# Substitutions in a nanobody against an N-acetyltransferase domain

A phenylalanine in a loop of the target, an N-acetyltransferase domain-containing protein, offered an aromatic surface within a site rich in polar and charged residues. The structures and binding outcomes described here were all computed predictions, not assay results.

Target sequence: MITYEIARNYDIEKIIEVFESSGIIRPTKEKERIRSMFENANLIYFAYNNGELIGLARCVTDFSYCCYLSDLAVKKEYQKQGVGKKLIEKVREHIGEKVSLILLAANSAMNYYPKIDFEKADNAFIIKRKS

Starting nanobody: EVQLVESGGGQVETGGSLRLSCQASGSLSTFFWMAWFRQRPGKEREFVATIVISSGVTTYGSSVKGRFTISRDNAKSTVYLQMNSLKPEDTAVYYCYAQARGYVSWGQGTQVTVSS

Modelled complex:
């Protein structure tokens, strides 16, 4: 049974397993960098299958205007089962209707997010990180 | 780490009111936001209400909006949940939650029972 819960603690080893299984590119060889990412985010939901961490949504938000969904990752064997959609639903309910939910989609996910209510933003600009 | 202790739970009739309190062991200013979650019988823990500590901005779950009010008293290091127009489906253990930089705190929970 899959459950969706606000984060209770940050098991960095298990988080790295989710990133690596999901195919999302994150600096999983730099454990202290991963720890810093989670310690400095302020809204995180986890998905569990019978106590196993299988997915996550990590956000930074002011709860007033904007929420940046930086990581949406689901272990490969649990993909395409609605886990990502449920994680997003939990985030949306928590931030409310006055807050924009913003993300940068991987190329492989460009067709996924419009199916779950995201509209494409043609006015976004990025200065990419170098590493 | 800051401890959270809930109080104010109990039994009340349908249509009644209760006020929950969550006392923090230190200043509320150490938190980004605090919230109430609840766990109804046989259900997973669900979001009820959030208050951003610095700004006072609040957000509510759809099932409680208009009936519940979250508030805070910084001088008493306490967050409240005023629950009005209670229904049997509000019966749950209510948990106080706080998000800080690098850690979270949960209270032990307080039981609210709404009888018909």

Numbering is sequential along each chain and follows no antibody scheme. That phenylalanine was F63, and the binder's W33 lay against it and against target I6 and H94. Framework residues took part too: binder F37 and W106 met target I6, and binder F47 covered target E93 and H94. CDR3 ran past target A7, R8, E39 and N40. Each round began from the best design so far, the reference.

## Round 1: V52F

The complex bearing V52F was predicted to be looser than with the reference, the starting nanobody. This CDR2 valine already rested on target F63, and phenylalanine reached no new partner. The ring may have been too bulky, though the contacts alone did not explain the loss.

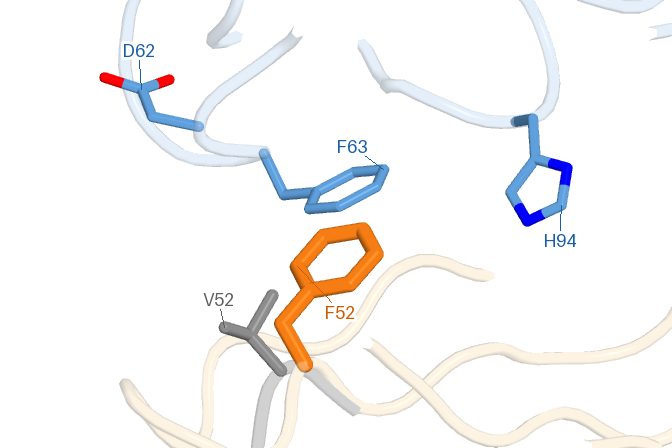
Binder V52F, with the old side chain in gray, the new one in orange, and target D62, F63 and H94 in blue. Each close-up shows one of several predicted models, with close polar atoms joined by dashes; a bond that most other predictions lack is treated as absent in the text.

## Round 2: W33R

W33R made the nanobody bind far worse in the prediction. The CDR1 tryptophan had spanned target I6, F63 and H94 while hydrogen bonding to the target's N42 backbone. Arginine could not be placed reliably, probably because a flexible, charged chain was a poor substitute for a broad ring on this surface.

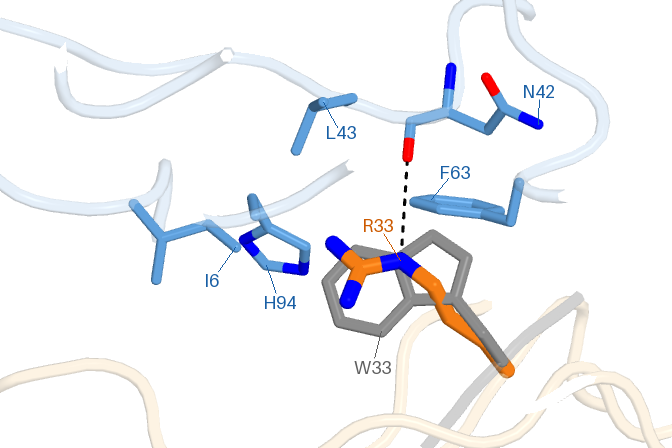
Binder W33R among target I6, N42, L43, F63 and H94.

## Round 3: V57P

In models of the complex, the V57P variant bound about as favorably as the reference, and it was not kept. The CDR2 valine only grazed target F63 and S64, and proline grazed F63, so there was apparently little to lose or gain.

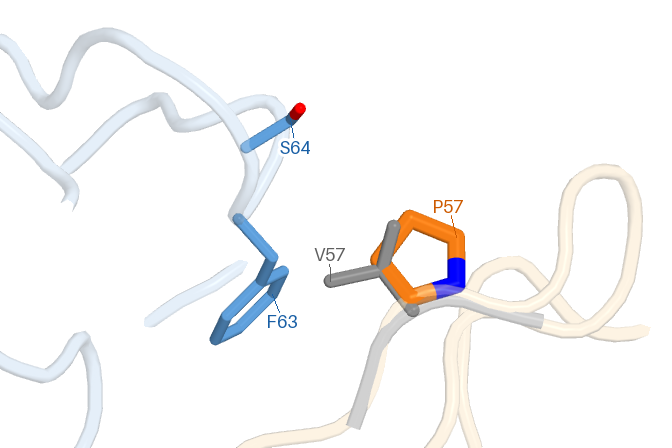
Binder V57P beside target F63 and S64.

## Round 4: Y97D+R101D

Modeled together, Y97D+R101D appeared to impair binding. In CDR3, Y97 had lain on target I6 and hydrogen bonded to the A7 backbone, whereas aspartate formed a salt bridge with target R8. Binder R101 gave up its hydrogen bond to target N40, leaving an aspartate at the edge of target E39, where like charges may have repelled.

Elsewhere, binder T50, Q99 and G102 lost hydrogen bonds, while the gains included a salt bridge from binder E44 to target K86. Neither substitution could be blamed alone.

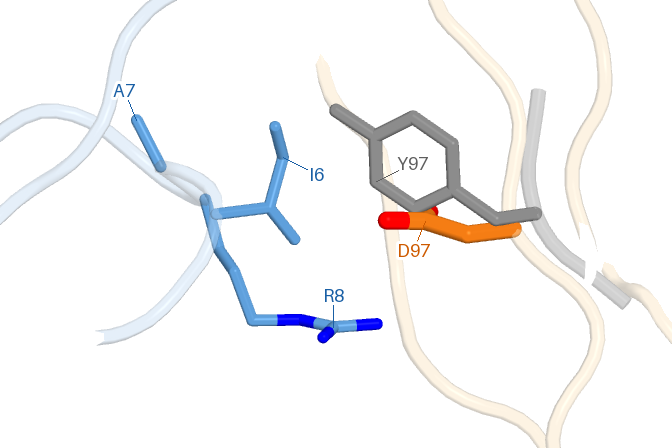
Binder Y97D with target I6, A7 and R8.

## Round 5: T59S+Y97D

T59S+Y97D left predicted affinity about where it was, and the reference stood. Serine, like threonine at this CDR2 position, only skimmed target H94, I95 and G96. Binder D97 again paired with target R8, but this time stayed against I6. That cast some suspicion on R101D in the previous round, although the accompanying T59S prevented a clean comparison.

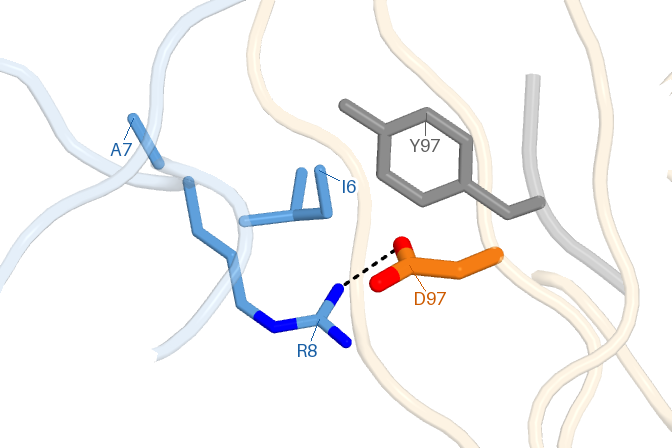
Binder Y97D near target I6, A7 and R8.

## Round 6: T59V

With T59V, the computed complex was tighter than the reference, and the substitution was carried forward. Valine is nearly the same size as threonine, with a methyl in place of the hydroxyl, and it turned a glancing approach into packing against target I95. The likely gain was a better match between two nonpolar surfaces.

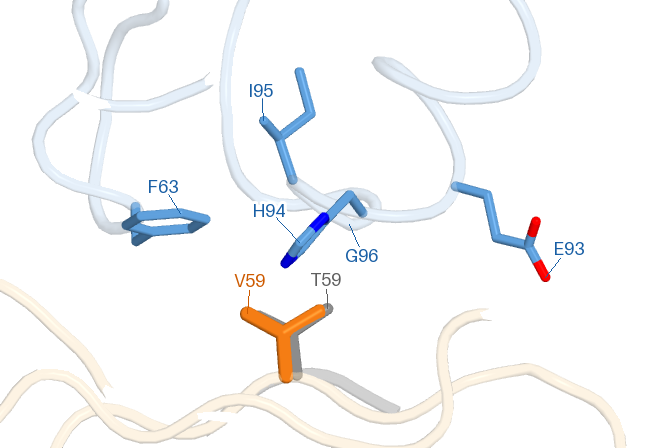
Binder T59V with target F63, E93, H94, I95 and G96.

## Round 7: T50D

T50D made predicted binding far worse. In CDR2, both threonine and aspartate lay against target F63 and hydrogen bonded to H94, but binder V59 lost its hold on target I95. Sheltering a carboxylate from water beside an aromatic ring probably also cost more than the hydrogen bond repaid.

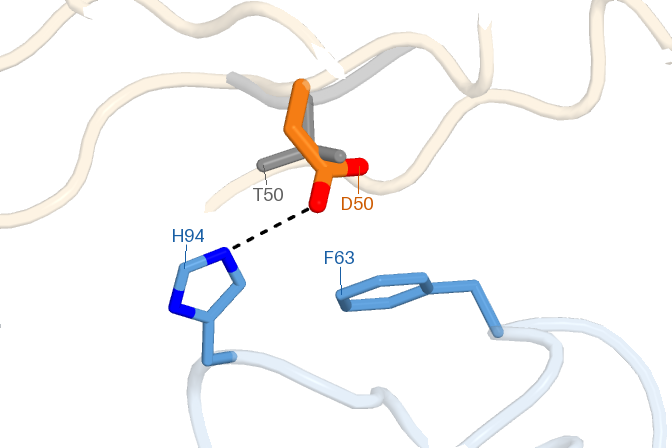
Binder T50D next to target F63 and H94.

## Round 8: R101K+V104G

In the modeled complex, R101K+V104G bound more favorably than the reference, and both substitutions joined T59V. Lysine, like the reference's arginine, made only marginal contact with target E39 and N40. The larger rearrangement came further along CDR3, where V104 had leaned on target R8. Glycine instead used its main chain to hydrogen bond with R8, including a backbone-to-backbone bond.

Removing the side chain plausibly let the chains approach more closely, but this round did not separate the two substitutions.

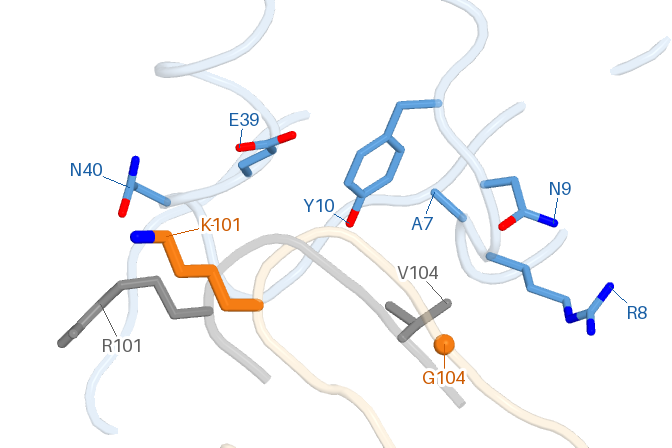
Binder V104G and R101K with target A7, R8, N9, Y10, E39 and N40.

## Round 9: F32W+G104L

The next model carried F32W+G104L, which appeared to impair binding. In CDR1, tryptophan kept the phenylalanine's contact with target N42 and extended to N40. Leucine replaced the glycine's hydrogen bonds to target R8 with side-chain packing. One position had gained contact and the other had traded it, and their separate effects could not be read from the pair.

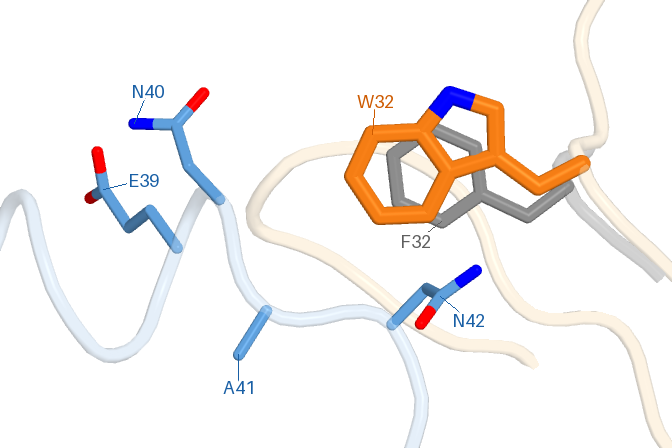
Binder F32W with target E39, N40, A41 and N42.

## Round 10: V59H+G104E

V59H+G104E sharply weakened predicted affinity. Histidine kept the valine's partners, target F63 and I95, and added hydrogen bonds to their backbones. Glutamate spread over target A7, R8 and N9 and bonded to the R8 backbone, but the glycine's main-chain pairing was gone.

Meanwhile binder T50 and V57 came off target F63, and binder Y97 lost its bond to target A7. The larger side chains may have made their new contacts at the expense of the surrounding fit.

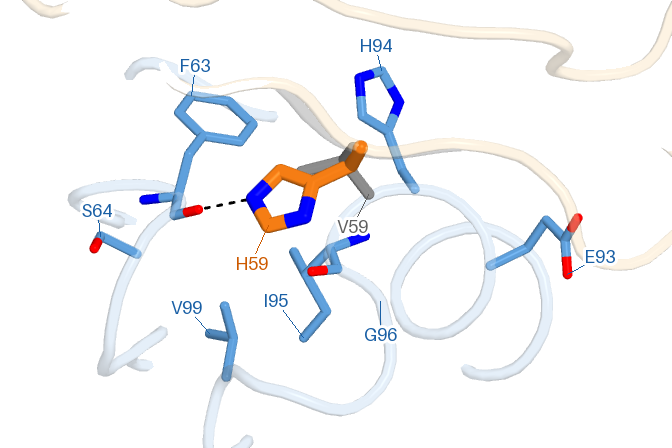
Binder V59H amid target residues including F63, H94, I95 and G96.

## Round 11: F32W

The complex with F32W alone was predicted to be tighter, and this variant became the reference. The indole again covered target N40 as well as N42, presumably offering a broader face to the two flat amide groups. The round 9 variant differed from this one only by G104L, which pointed to leucine as the liability there.

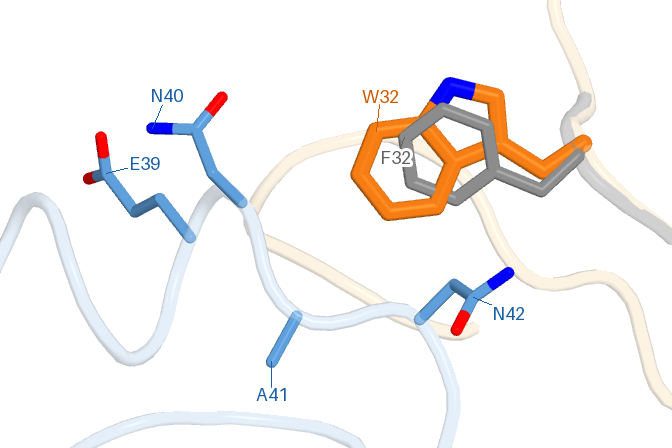
Binder F32W alongside target E39, N40, A41 and N42.

## Round 12: V57I+Y97E

V57I+Y97E made little difference to computed binding and was not retained. Isoleucine extended the valine's contact from target F63 to S64. Glutamate lost the tyrosine's hydrogen bond to target A7 and scarcely reached I6, while binder W33 and F37 picked up packing on target L43 and H94, respectively. Gains and losses may have canceled, or each may have been small.

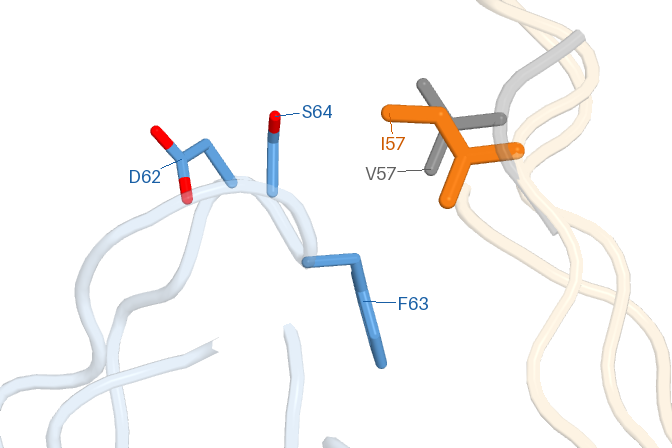
Binder V57I with target D62, F63 and S64.

## Round 13: V59N+G104P

In the models, V59N+G104P bound far less favorably than the reference. The polar asparagine gave up the valine's packing on target F63 and I95. Proline, which has a constrained backbone and no amide hydrogen, rested on target R8 without the glycine's main-chain bond. Binder T50 also lost its hydrogen bond to target H94. Two separate parts of the interface were disturbed, which may account for the size of the loss.

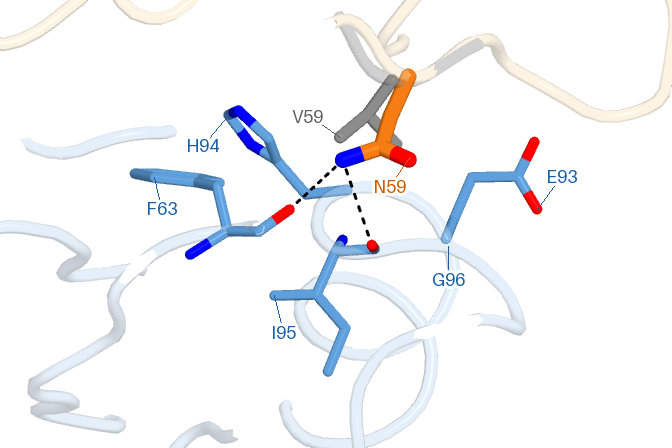
Binder V59N near target F63, E93, H94, I95 and G96.

## Round 14: G104V

Modeling the reversion G104V indicated impaired binding. Valine returned to its packing on target R8, the backbone hydrogen bond disappeared, and binder R45 again sat close to the like charge of R8. This isolated position 104 and supported glycine as a contributor in round 8, while the effect of R101K remained unknown.

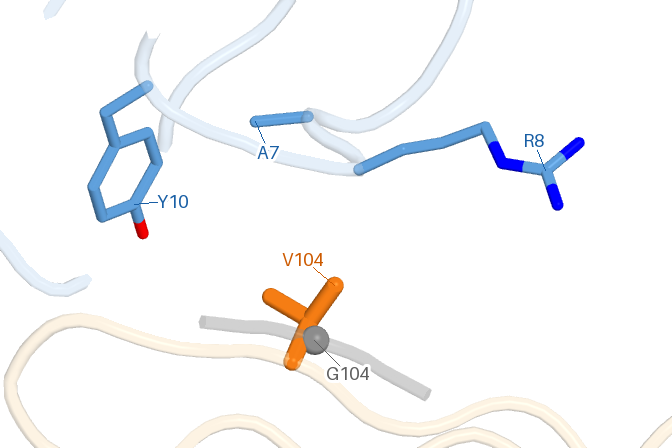
Binder G104V with target A7, R8 and Y10.

## Round 15: G104Y

G104Y weakened predicted affinity. Tyrosine lay along target R8 and N9 and made its own hydrogen bond to the R8 backbone, but the pairing between main chains was lost. The added surface apparently did not compensate for the close approach that glycine allowed.

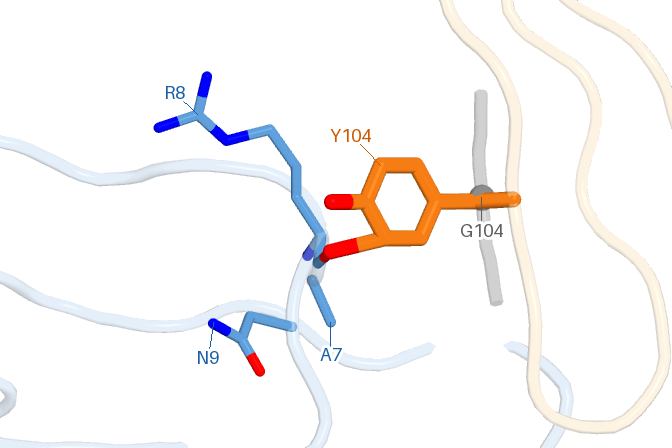
Binder G104Y beside target A7, R8 and N9.

## Round 16: V57R+K101I

The complex bearing V57R+K101I was computed to be far looser than the reference. Arginine kept the valine's contact with target F63, bonded to its backbone and reached S64, but it also brought a positive charge near target K98. Isoleucine put a hydrocarbon against target E39, where lysine had offered a loosely placed opposite charge. Either mismatch could have contributed, and neither was tested alone.

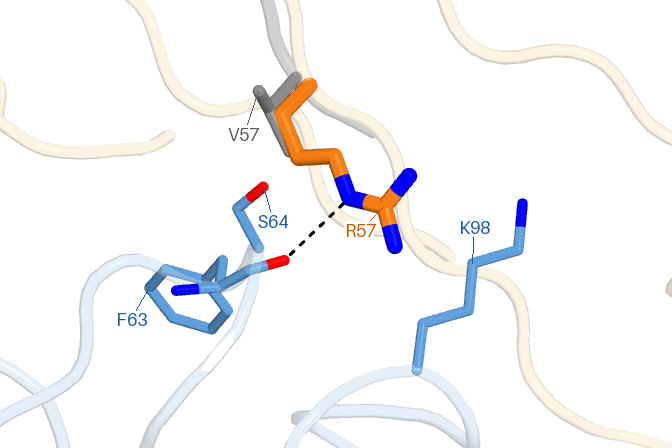
Binder V57R with target F63, S64 and K98.

## Round 17: G104E

G104E on its own made the nanobody bind worse in the prediction. An acid might seem a natural partner for target R8, yet no salt bridge formed. Glutamate lay against R8 and hydrogen bonded to the target backbone at R8 and N9, again displacing the glycine's main-chain bond. The steeper loss in round 10 hinted that V59H had added a cost, although the reference had since changed.

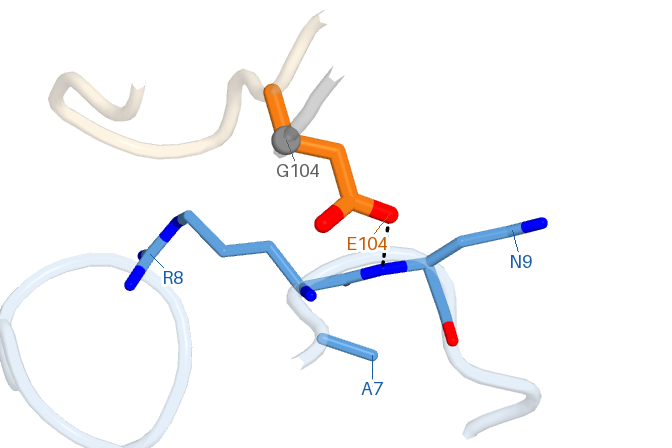
Binder G104E next to target A7, R8 and N9.

## Round 18: V57G

In the modeled complex, V57G bound about as favorably as the reference, and valine was retained. Glycine gave up the packing on target F63 and found no stable contact in its place, which suggested that the valine contributed little.

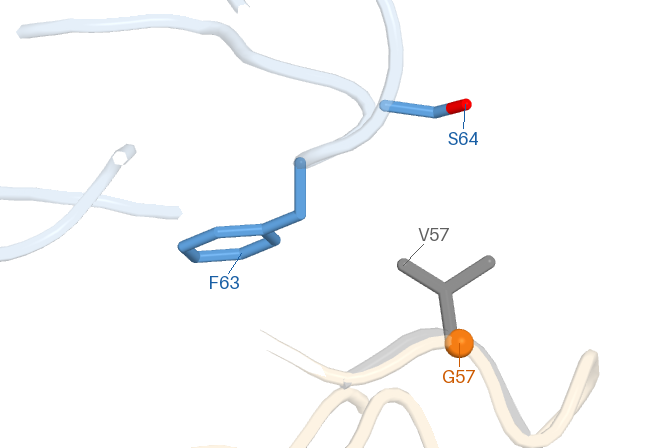
Binder V57G near target F63 and S64.

## The final design: F32W+T59V+R101K+V104G

The best design overall was the reference established in round 11. It was predicted to bind far better than the starting nanobody, and its interface was modeled with confidence.

Final sequence: EVQLVESGGGQVETGGSLRLSCQASGSLSTFWWMAWFRQRPGKEREFVATIVISSGVTVYGSSVKGRFTISRDNAKSTVYLQMNSLKPEDTAVYYCYAQAKGYGSWGQGTQVTVSS

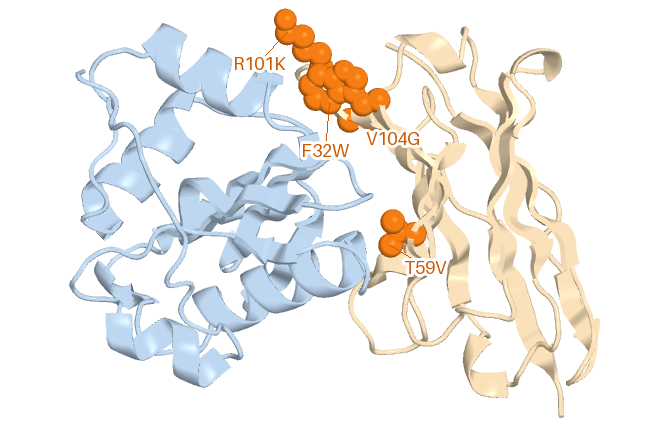
The whole final complex, with the target in pale blue, the binder in pale orange, and the side chains that differ from the start as orange spheres.

## What this target wants from a binder

The predictions favored aromatic and compact, uncharged side chains over target I6, F63, H94 and I95. Binder W33 was central, supported by F37, F47 and W106, which were never varied. In CDR2, the models preferred threonine to aspartate at 50, valine to phenylalanine at 52, and a small hydrophobic valine at 59 against target I95.

On the polar side of the site, they favored a broad tryptophan at binder position 32, over target N40 and N42, and glycine at binder position 104, pairing with the target's R8 backbone. Binder position 57 tolerated proline or glycine, and acids at 97 brought no net gain in the pairs tried. Binder K101 was carried along without a separate test, and E44, bridging to target K86 and K90, was never changed.

The predictions argued against arginine at binder position 33, an acid at 50, extra bulk at 52 and every side chain tried at 104. Less certainly, because they came in pairs, they disfavored histidine or asparagine at 59, arginine at 57 and loss of the positive charge at 101. Extra contacts were a poor guide to predicted affinity when they brought like charges together or displaced the backbone pairing with target R8.